# Shaping a nanobody against an Actinomycetospora oxidoreductase

The target is an SDR family NAD(P)-dependent oxidoreductase from Actinomycetospora, possibly one domain of it: MGELDGRVFLVVGGAGGTGRAIVDALVADGAGVEIVDEDDVAAREAARRHGGPLGRVSARPLEPDACADVVRRVVTTVVADRGLLDGVVTVDRDESETVAVLRAARAPLRASRRAAVVLVGDASDQASALARWLADDGVRVNSVGEGQDPADTAHAVRFLLSDAADRVTGARWPAADRTAAVPRHSGRVPG

The starting binder is a nanobody: QVQLQESGGGLVQAGGSLRLSCAVSGSTLSSYEIGWYRQAPGKQREFVASIDNDGNTYYRDSVKGRFTISRDNAKNTVYLQMNSLKPEDTAVYYCNASRLRGLSLSGLEDYWGQGTQVTVSS

Folding the sequences together gives this model.
Amino acid sequence: MGELDGRVFLVVGGAGGTGRAIVDALVADGAGVEIVDEDDVAAREAARRHGGPLGRVSARPLEPDACADVVRRVVTTVVADRGLLDGVVTVDRDESETVAVLRAARAPLRASRRAAVVLVGDASDQASALARWLADDGVRVNSVGEGQDPADTAHAVRFLLSDAADRVTGARWPAADRTAAVPRHSGRVPG
Amino acid sequence: QVQLQESGGGLVQAGGSLRLSCAVSGSTLSSYEIGWYRQAPGKQREFVASIDNDGNTYYRDSVKGRFTISRDNAKNTVYLQMNSLKPEDTAVYYCNASRLRGLSLSGLEDYWGQGTQVTVSS
């Protein structure tokens, strides 16, 4: 059983770079993924790569400056097509886009049994505020710094979305560990 | 100032029904997403049902098929019809009105009622 088997995630900015690595990791754990990205060609290509039996990936275009009604329609369509929404990942998105997405996703997320949100980028203040807003909904919100190896970022995101992180909310997850080059620190996790 | 007043709680036998009301004053209901939450003794408050600005409804799995949320904008009131009640539905039920003005977290409005007790006896 994959850690995320049967779960459905929306990945905003999932078409390339770090977003692609995140999508790959989630699908490898059995999740269904909806990619939302302004680069429609890249998003559809990413979706085609994951047409196998481990998970189901589809893609929708969404401009970064889309108005709230457009964002709401995209989220509503994802929920209608998938039946549920168990989490949202945003990749290097500003506050207004992040807020628009989560405003639209709040209702399906709080109906989920294990909903979680991860903001990738310099978003720790946003994650703290959103975690407080969604605390009574049982929706966890965390951030992961960008600028590290995309694979390492993807593993952190996958962890934060999983049940293993069920007590983690409002946290800034570490970026690249600068002490990883020092062998004596191989068994330590910076806080 | 926005105020929420819940009503309709009480004691009911298992299998029975109750209808909760949440009356909104100080603003129009249509501006808010309205949710019902509940808190049993010693437990965290948990989501039950919501109705968004477009009228879409959402339910926690444990109540889906038994509870129905609805709104009456003319009366500025949201209802929670609770059917087939079980002892585990016993809790204080709270109404929540929330809205996010604009696209900044500083525009978050979040209002809670005082709660109404629902007790389901076996």

All structures and binding effects here are computed, not measured. Numbering runs sequentially along each chain, without an antibody scheme.

The nanobody sits against a largely helical surface. Its E33, Y37 and S50 gather around target R110, and framework R45 pairs with target D136. CDR2 reaches target R72, A107 and P108, while CDR3 leucines lie against target V99, A100, L130 and W133.

Each step edits the binder and compares it with the baseline, the best design so far. Edits carry forward only when the baseline changes.

## CDR2 and CDR1

Step 1. In CDR2, D54 forms a salt bridge with target R72, and G55 has no stable contact. Would D54E with G55D improve the binder?

Prediction: probably not; it looks unchanged. E54 only grazes the arginine and D55 finds no partner, suggesting that this bridge is dispensable here.

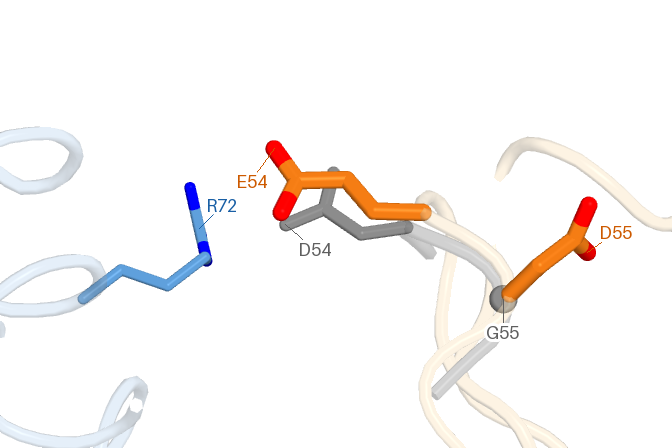
D54E and G55D near target R72, with old side chains gray, new ones orange and target residues blue. The close-ups each come from a single predicted structure, whose polar contacts are dashed; the description keeps to bonds found in a majority of the models.

Step 2. Y58 rests on target A107 and P108, and CDR3's L108 on target W133. Is the Y58L, L108I variant worse at binding?

Prediction: no, it is about equivalent. L58 keeps only the alanine contact, and I108 still meets the tryptophan. Both remain hydrophobic, which may suffice.

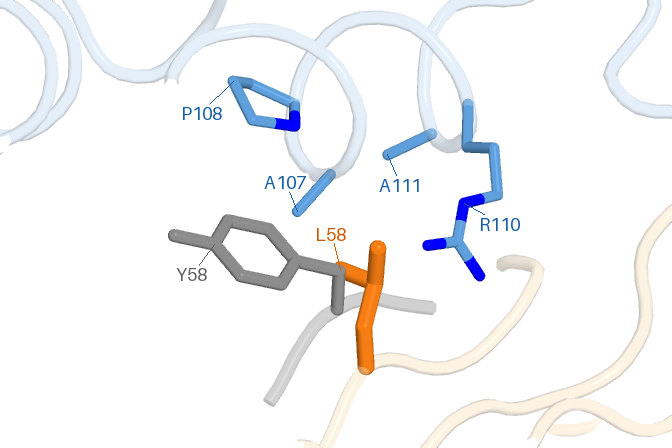
Y58L beside target A107, P108, R110 and A111.

Step 3. CDR1's E33 pairs with target R110, while CDR2's Y59 brushes target A111. True or false: E33D with Y59L binds less tightly.

Prediction: false; binding is roughly equal. L59 remains peripheral and the shorter D33 loses the salt bridge. New hydrogen bonds from binder Y37 and R60 may compensate.

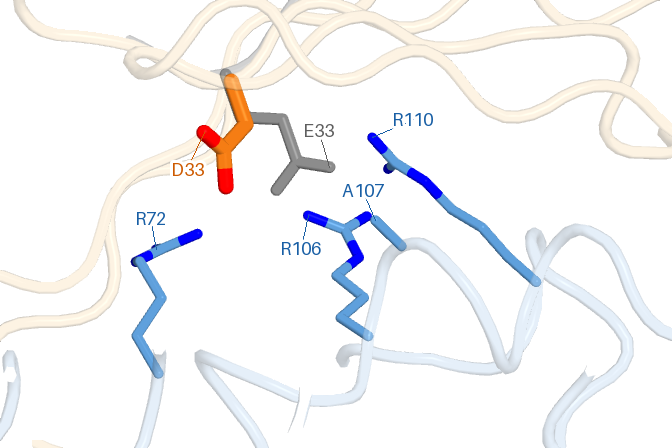
E33D with target R72, R106, A107 and R110.

## CDR3 and the CDR2 flank

Step 4. In CDR3, S98 hydrogen-bonds to target R106, G102 skims target R103, and L108 touches target W133. Do S98A, G102Y and L108M reduce affinity?

Prediction: no, affinity seems to increase, and this becomes the baseline. M108 spreads across target V99, L130 and W133, A98 makes a backbone hydrogen bond with target R103, and Y102 has no lasting contact. Binder D110 also pairs with target R106. Broader hydrophobic packing may help, though no edit is isolated.

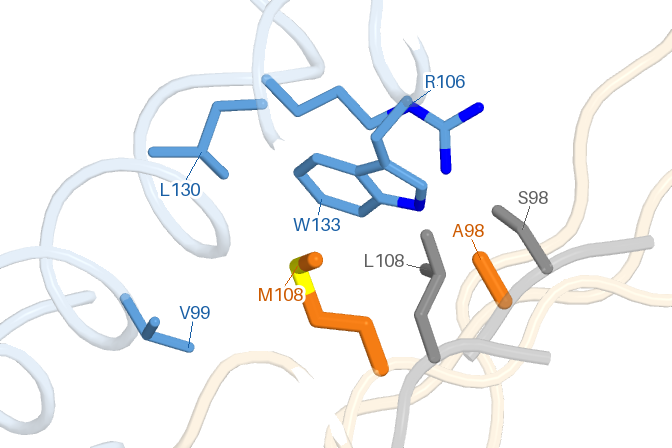
L108M and S98A with target V99, R106, L130 and W133.

Step 5. S50 hydrogen-bonds to target R110, Y58 covers target A107 and P108, and L103 meets target S96 and A100. Would S50W, Y58I and L103G improve the binder?

Prediction: probably not; it looks far worse, with no reliable binding pose. Tryptophan may crowd the arginine, and glycine removes a packing side chain.

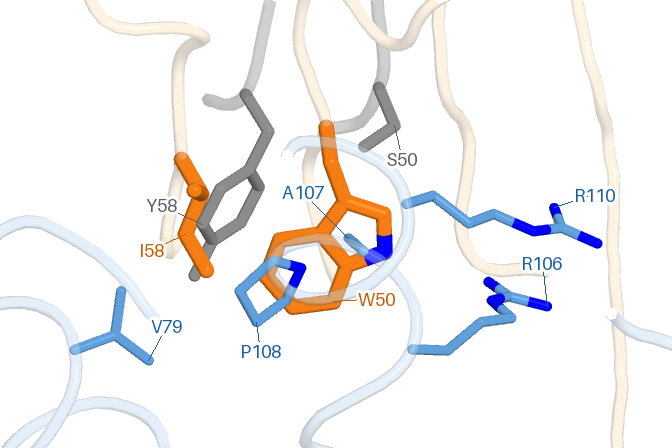
Y58I and S50W near target R106, A107, P108 and R110.

Step 6. S104 lightly touches target E95 and V99, and D110 pairs with target R106. Is the S104V, D110K variant worse at binding?

Prediction: no, it is about equivalent. V104 stays marginal. K110 sits near the like-charged arginine but reaches target D136 and W133, while binder E33 takes over the bridge to target R106. This rearrangement may absorb the charge reversal.

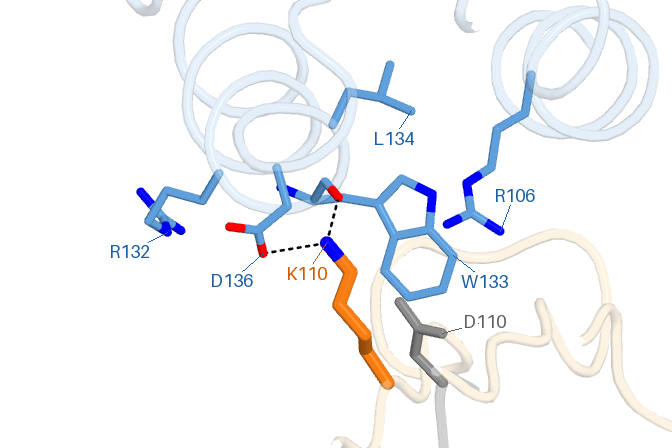
D110K with target R106, W133 and D136.

Step 7. G107 has no regular partner, and M108 covers target V99, L130 and W133. True or false: G107E with M108L binds less tightly.

Prediction: false; it binds much more tightly and becomes the baseline. E107 has no steady contact either, and L108 keeps target L130 and W133. Elsewhere, binder R99 and Y102 engage target R103, and binder R101 reaches target A68. Replacing a flexible glycine may favor this loop shape, but the edits' effects cannot be separated.

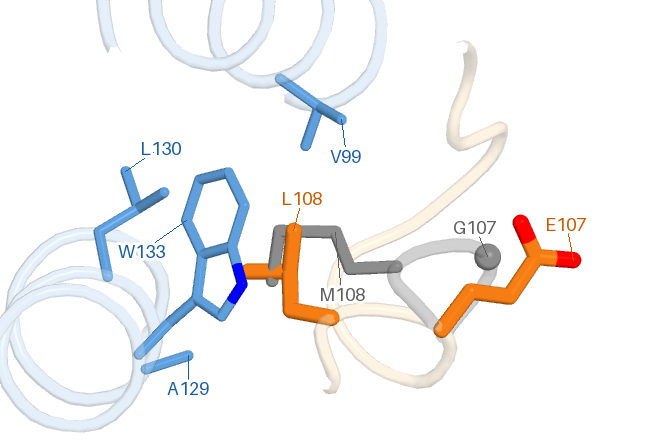
M108L and G107E with target V99, A129, L130 and W133.

Step 8. Y58 lies on target A107 and P108, while L105 nestles among target E95, V99, Q126, A129 and L130. Do Y58L and L105I reduce affinity?

Prediction: yes, affinity seems to fall sharply. L58 adds target A111, but I105 loses target A129, and binder R101 and L108 each lose a contact. These modest shifts hardly explain so large a drop.

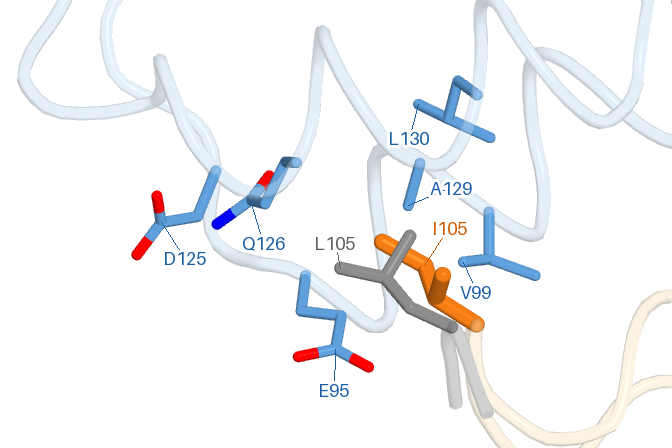
L105I among target E95, V99, Q126, A129 and L130.

## The first half of CDR3

Step 9. A98 grazes target R103 and R106, while R101 touches target A68 and pairs with target D69. Would A98Y with R101Y improve the binder?

Prediction: probably, yes, and both edits join the baseline. Y98 packs against target R106 and W133 and hydrogen-bonds to target R103's backbone. Y101 lies on target A68 and D69. Aromatic packing and new hydrogen bonds elsewhere may outweigh the salt bridges lost at binder positions 33 and 101.

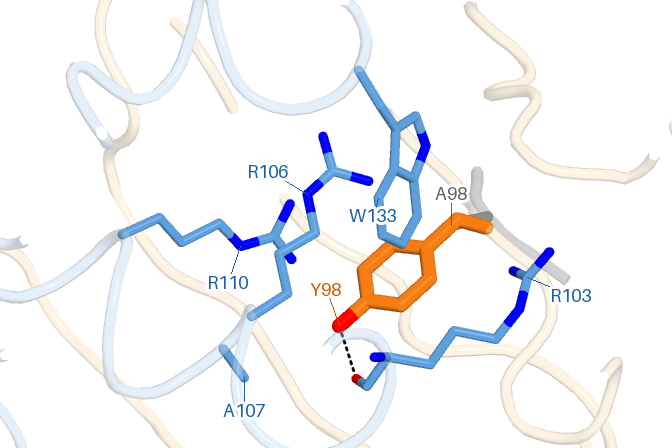
A98Y with target R103, R106 and W133.

Step 10. Y98 and Y101 hold those contacts, and L100 leans on target R72. Is the Y98W, L100D, Y101Q variant worse at binding?

Prediction: yes, much worse. W98 still packs but loses the hydrogen bond, and Q101 leaves target A68 and D69. D100 pairs with target R72 yet approaches the acidic target D69, while binder D52 loses its own bridge. Repulsion and lost packing may both contribute.

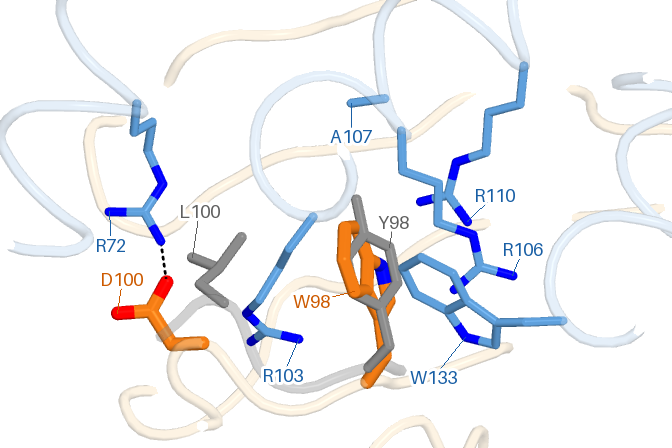
Y98W and L100D with target R72, R103, R106 and W133.

## The CDR3 leucines and nearby loop positions

Step 11. Y98 engages target R103, R106 and W133. L105 packs against target E95, V99 and Q126, with a backbone hydrogen bond to the glutamate. True or false: Y98I with L105N binds less tightly.

Prediction: true, far less tightly, and no dependable pose emerges. Isoleucine lacks tyrosine's ring and hydroxyl, and asparagine may suit the partly nonpolar patch poorly.

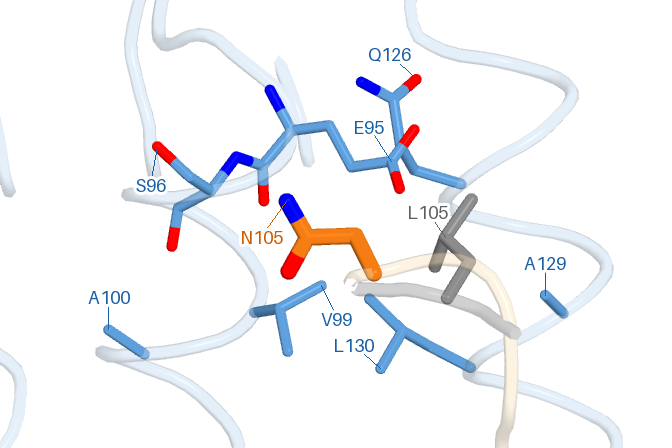
L105N laid onto the earlier design's pose, near target E95, V99 and Q126.

Step 12. L103 touches target S96 and A100, and L108 sits against target A129, L130 and W133. Do L103Q and L108Y reduce affinity?

Prediction: yes, affinity seems to drop steeply, leaving the pose uncertain. Glutamine adds polarity and tyrosine adds bulk, and either could disturb the fit.

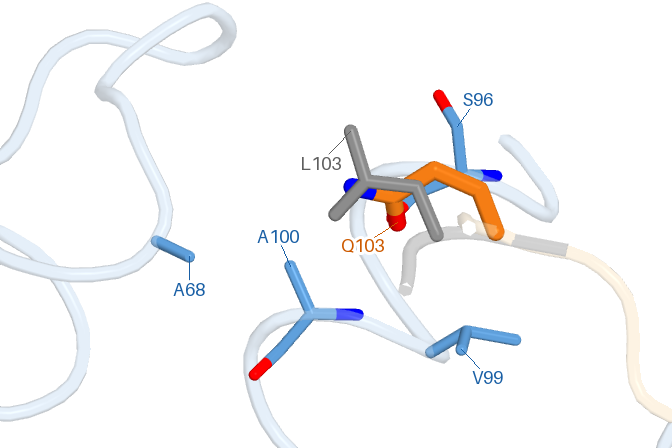
L103Q with target A68, S96, V99 and A100.

Step 13. The same leucines are in place, and Y59 brushes target A111. Would Y59V, L103N and L108F improve the binder?

Prediction: probably not; it looks far worse and has no convincing pose. A polar amide at 103 again accompanies a ring at 108, so the cause stays ambiguous.

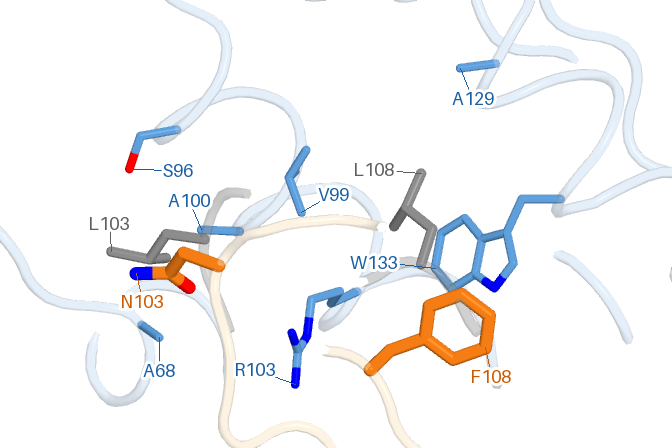
L103N and L108F with target S96, A100, A129 and W133.

Step 14. In CDR2, D52 pairs with target R72, and Y58 covers target A107 and P108. Is the D52I, Y58G variant worse at binding?

Prediction: yes, far worse, without a trustworthy pose. Removing both a charge and a packing side chain plausibly loosens this flank.

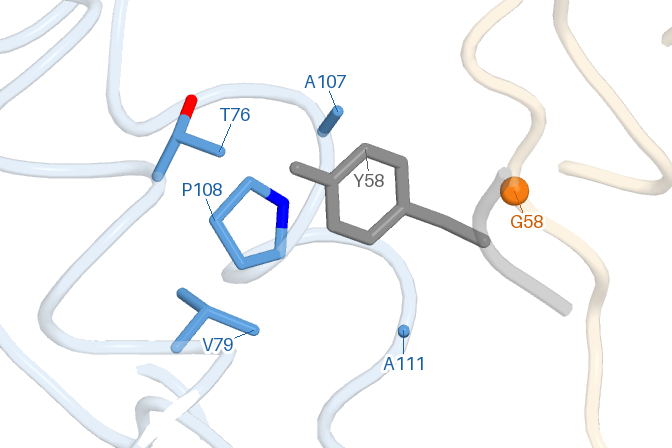
Y58G near target A107, P108 and A111.

Step 15. L105 meets target E95, V99 and Q126, while D110 pairs with target R106 and hydrogen-bonds to target W133. True or false: L105D with D110M binds less tightly.

Prediction: true, much less tightly, with no clear pose. Aspartate at 105 would bring negative charge near target E95, and methionine cannot form a salt bridge.

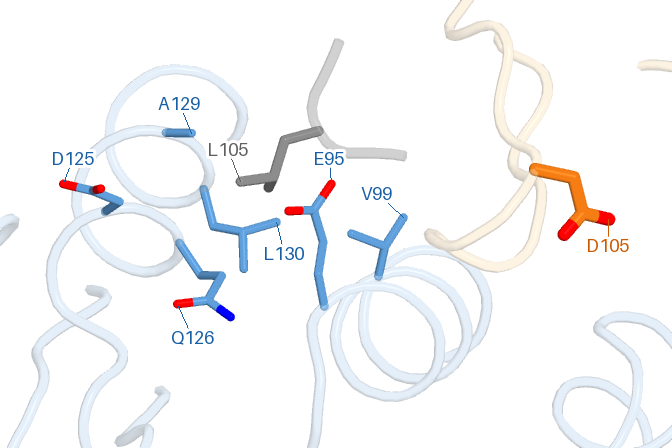
L105D laid onto the earlier design's pose, near target E95, V99 and D125.

Step 16. Y59 skims target A111, S104 skims target E95, V99 and R103, and L108 packs against target A129, L130 and W133. Do Y59T, S104R and L108R reduce affinity?

Prediction: yes, affinity seems to decrease greatly. T59 stays peripheral and R104 makes a backbone hydrogen bond with target R103, but R108 loses all stable contact. A charge probably fits this hydrophobic patch badly.

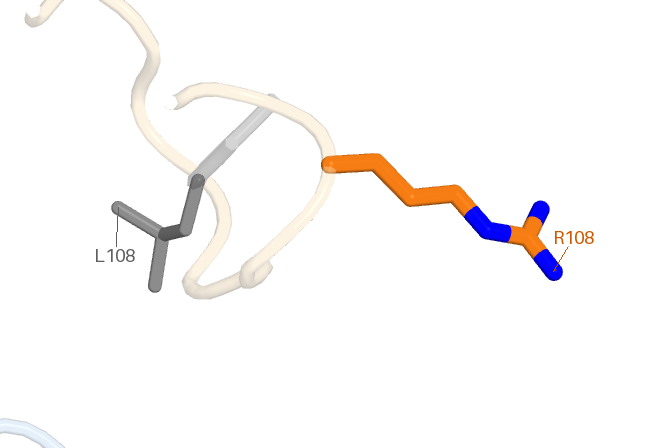
L108R, with the old binder laid onto the new pose and no target residues drawn.

Step 17. L103 rests on target S96 and A100, and L105 on target E95, V99 and Q126. Would L103T with L105I improve the binder?

Prediction: probably not; it looks unchanged. T103 keeps only the serine contact. I105 retains the backbone hydrogen bond and trades target V99 for D125 and A129. Isoleucine is therefore tolerable here, so step 8's drop may depend on context.

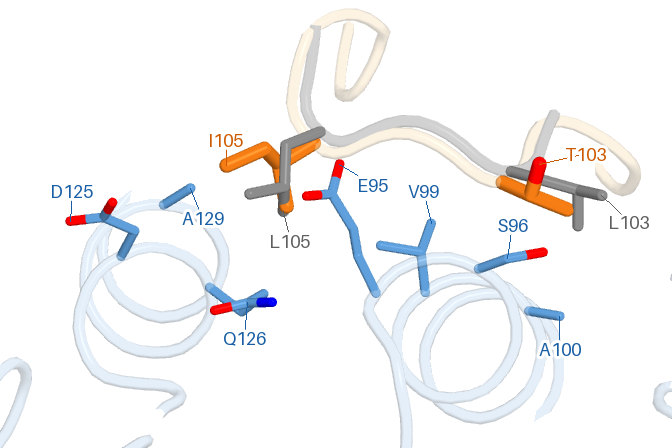
L105I and L103T with target E95, S96, V99, D125, Q126 and A129.

## The whole interface

The best design comes from step 9. It carries S98Y, R101Y, G102Y and G107E, has a confidently modelled interface, and is predicted to bind far better than the start: QVQLQESGGGLVQAGGSLRLSCAVSGSTLSSYEIGWYRQAPGKQREFVASIDNDGNTYYRDSVKGRFTISRDNAKNTVYLQMNSLKPEDTAVYYCNAYRLYYLSLSELEDYWGQGTQVTVSS

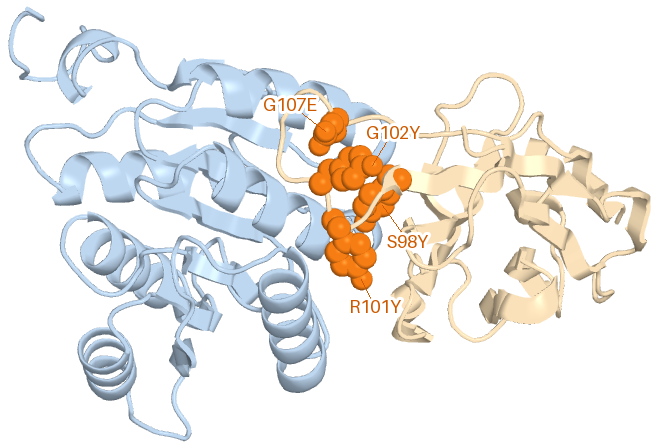
The final complex, with the target pale blue, the binder pale orange and side chains that differ from the start as orange spheres.

The predictions favor a CDR3 that combines hydrophobic packing with backbone hydrogen bonds to target R103 and E95. They favor leucine at binder 108 against target A129, L130 and W133, and an aliphatic side chain at 105. Binder 103 suits leucine, with threonine tolerated. Tyrosines at 98 and 101 cover target R106, W133, A68 and D69, and the best design keeps E107 and Y102, though their individual roles are unresolved.

Around this core, the favored design holds target R110 with binder Y37, S50 and N96, and target A107 and P108 with Y58. Binder D52, D110 and R45 complement target R72, R106 and D136.

The predictions argue against rings or charge at binder 108, amides or glycine at 103, asparagine or aspartate at 105, aspartate at 100, bulk at 50, and stripping 52 and 58 together. Each warning comes from combined edits, so the individual culprits remain inferences.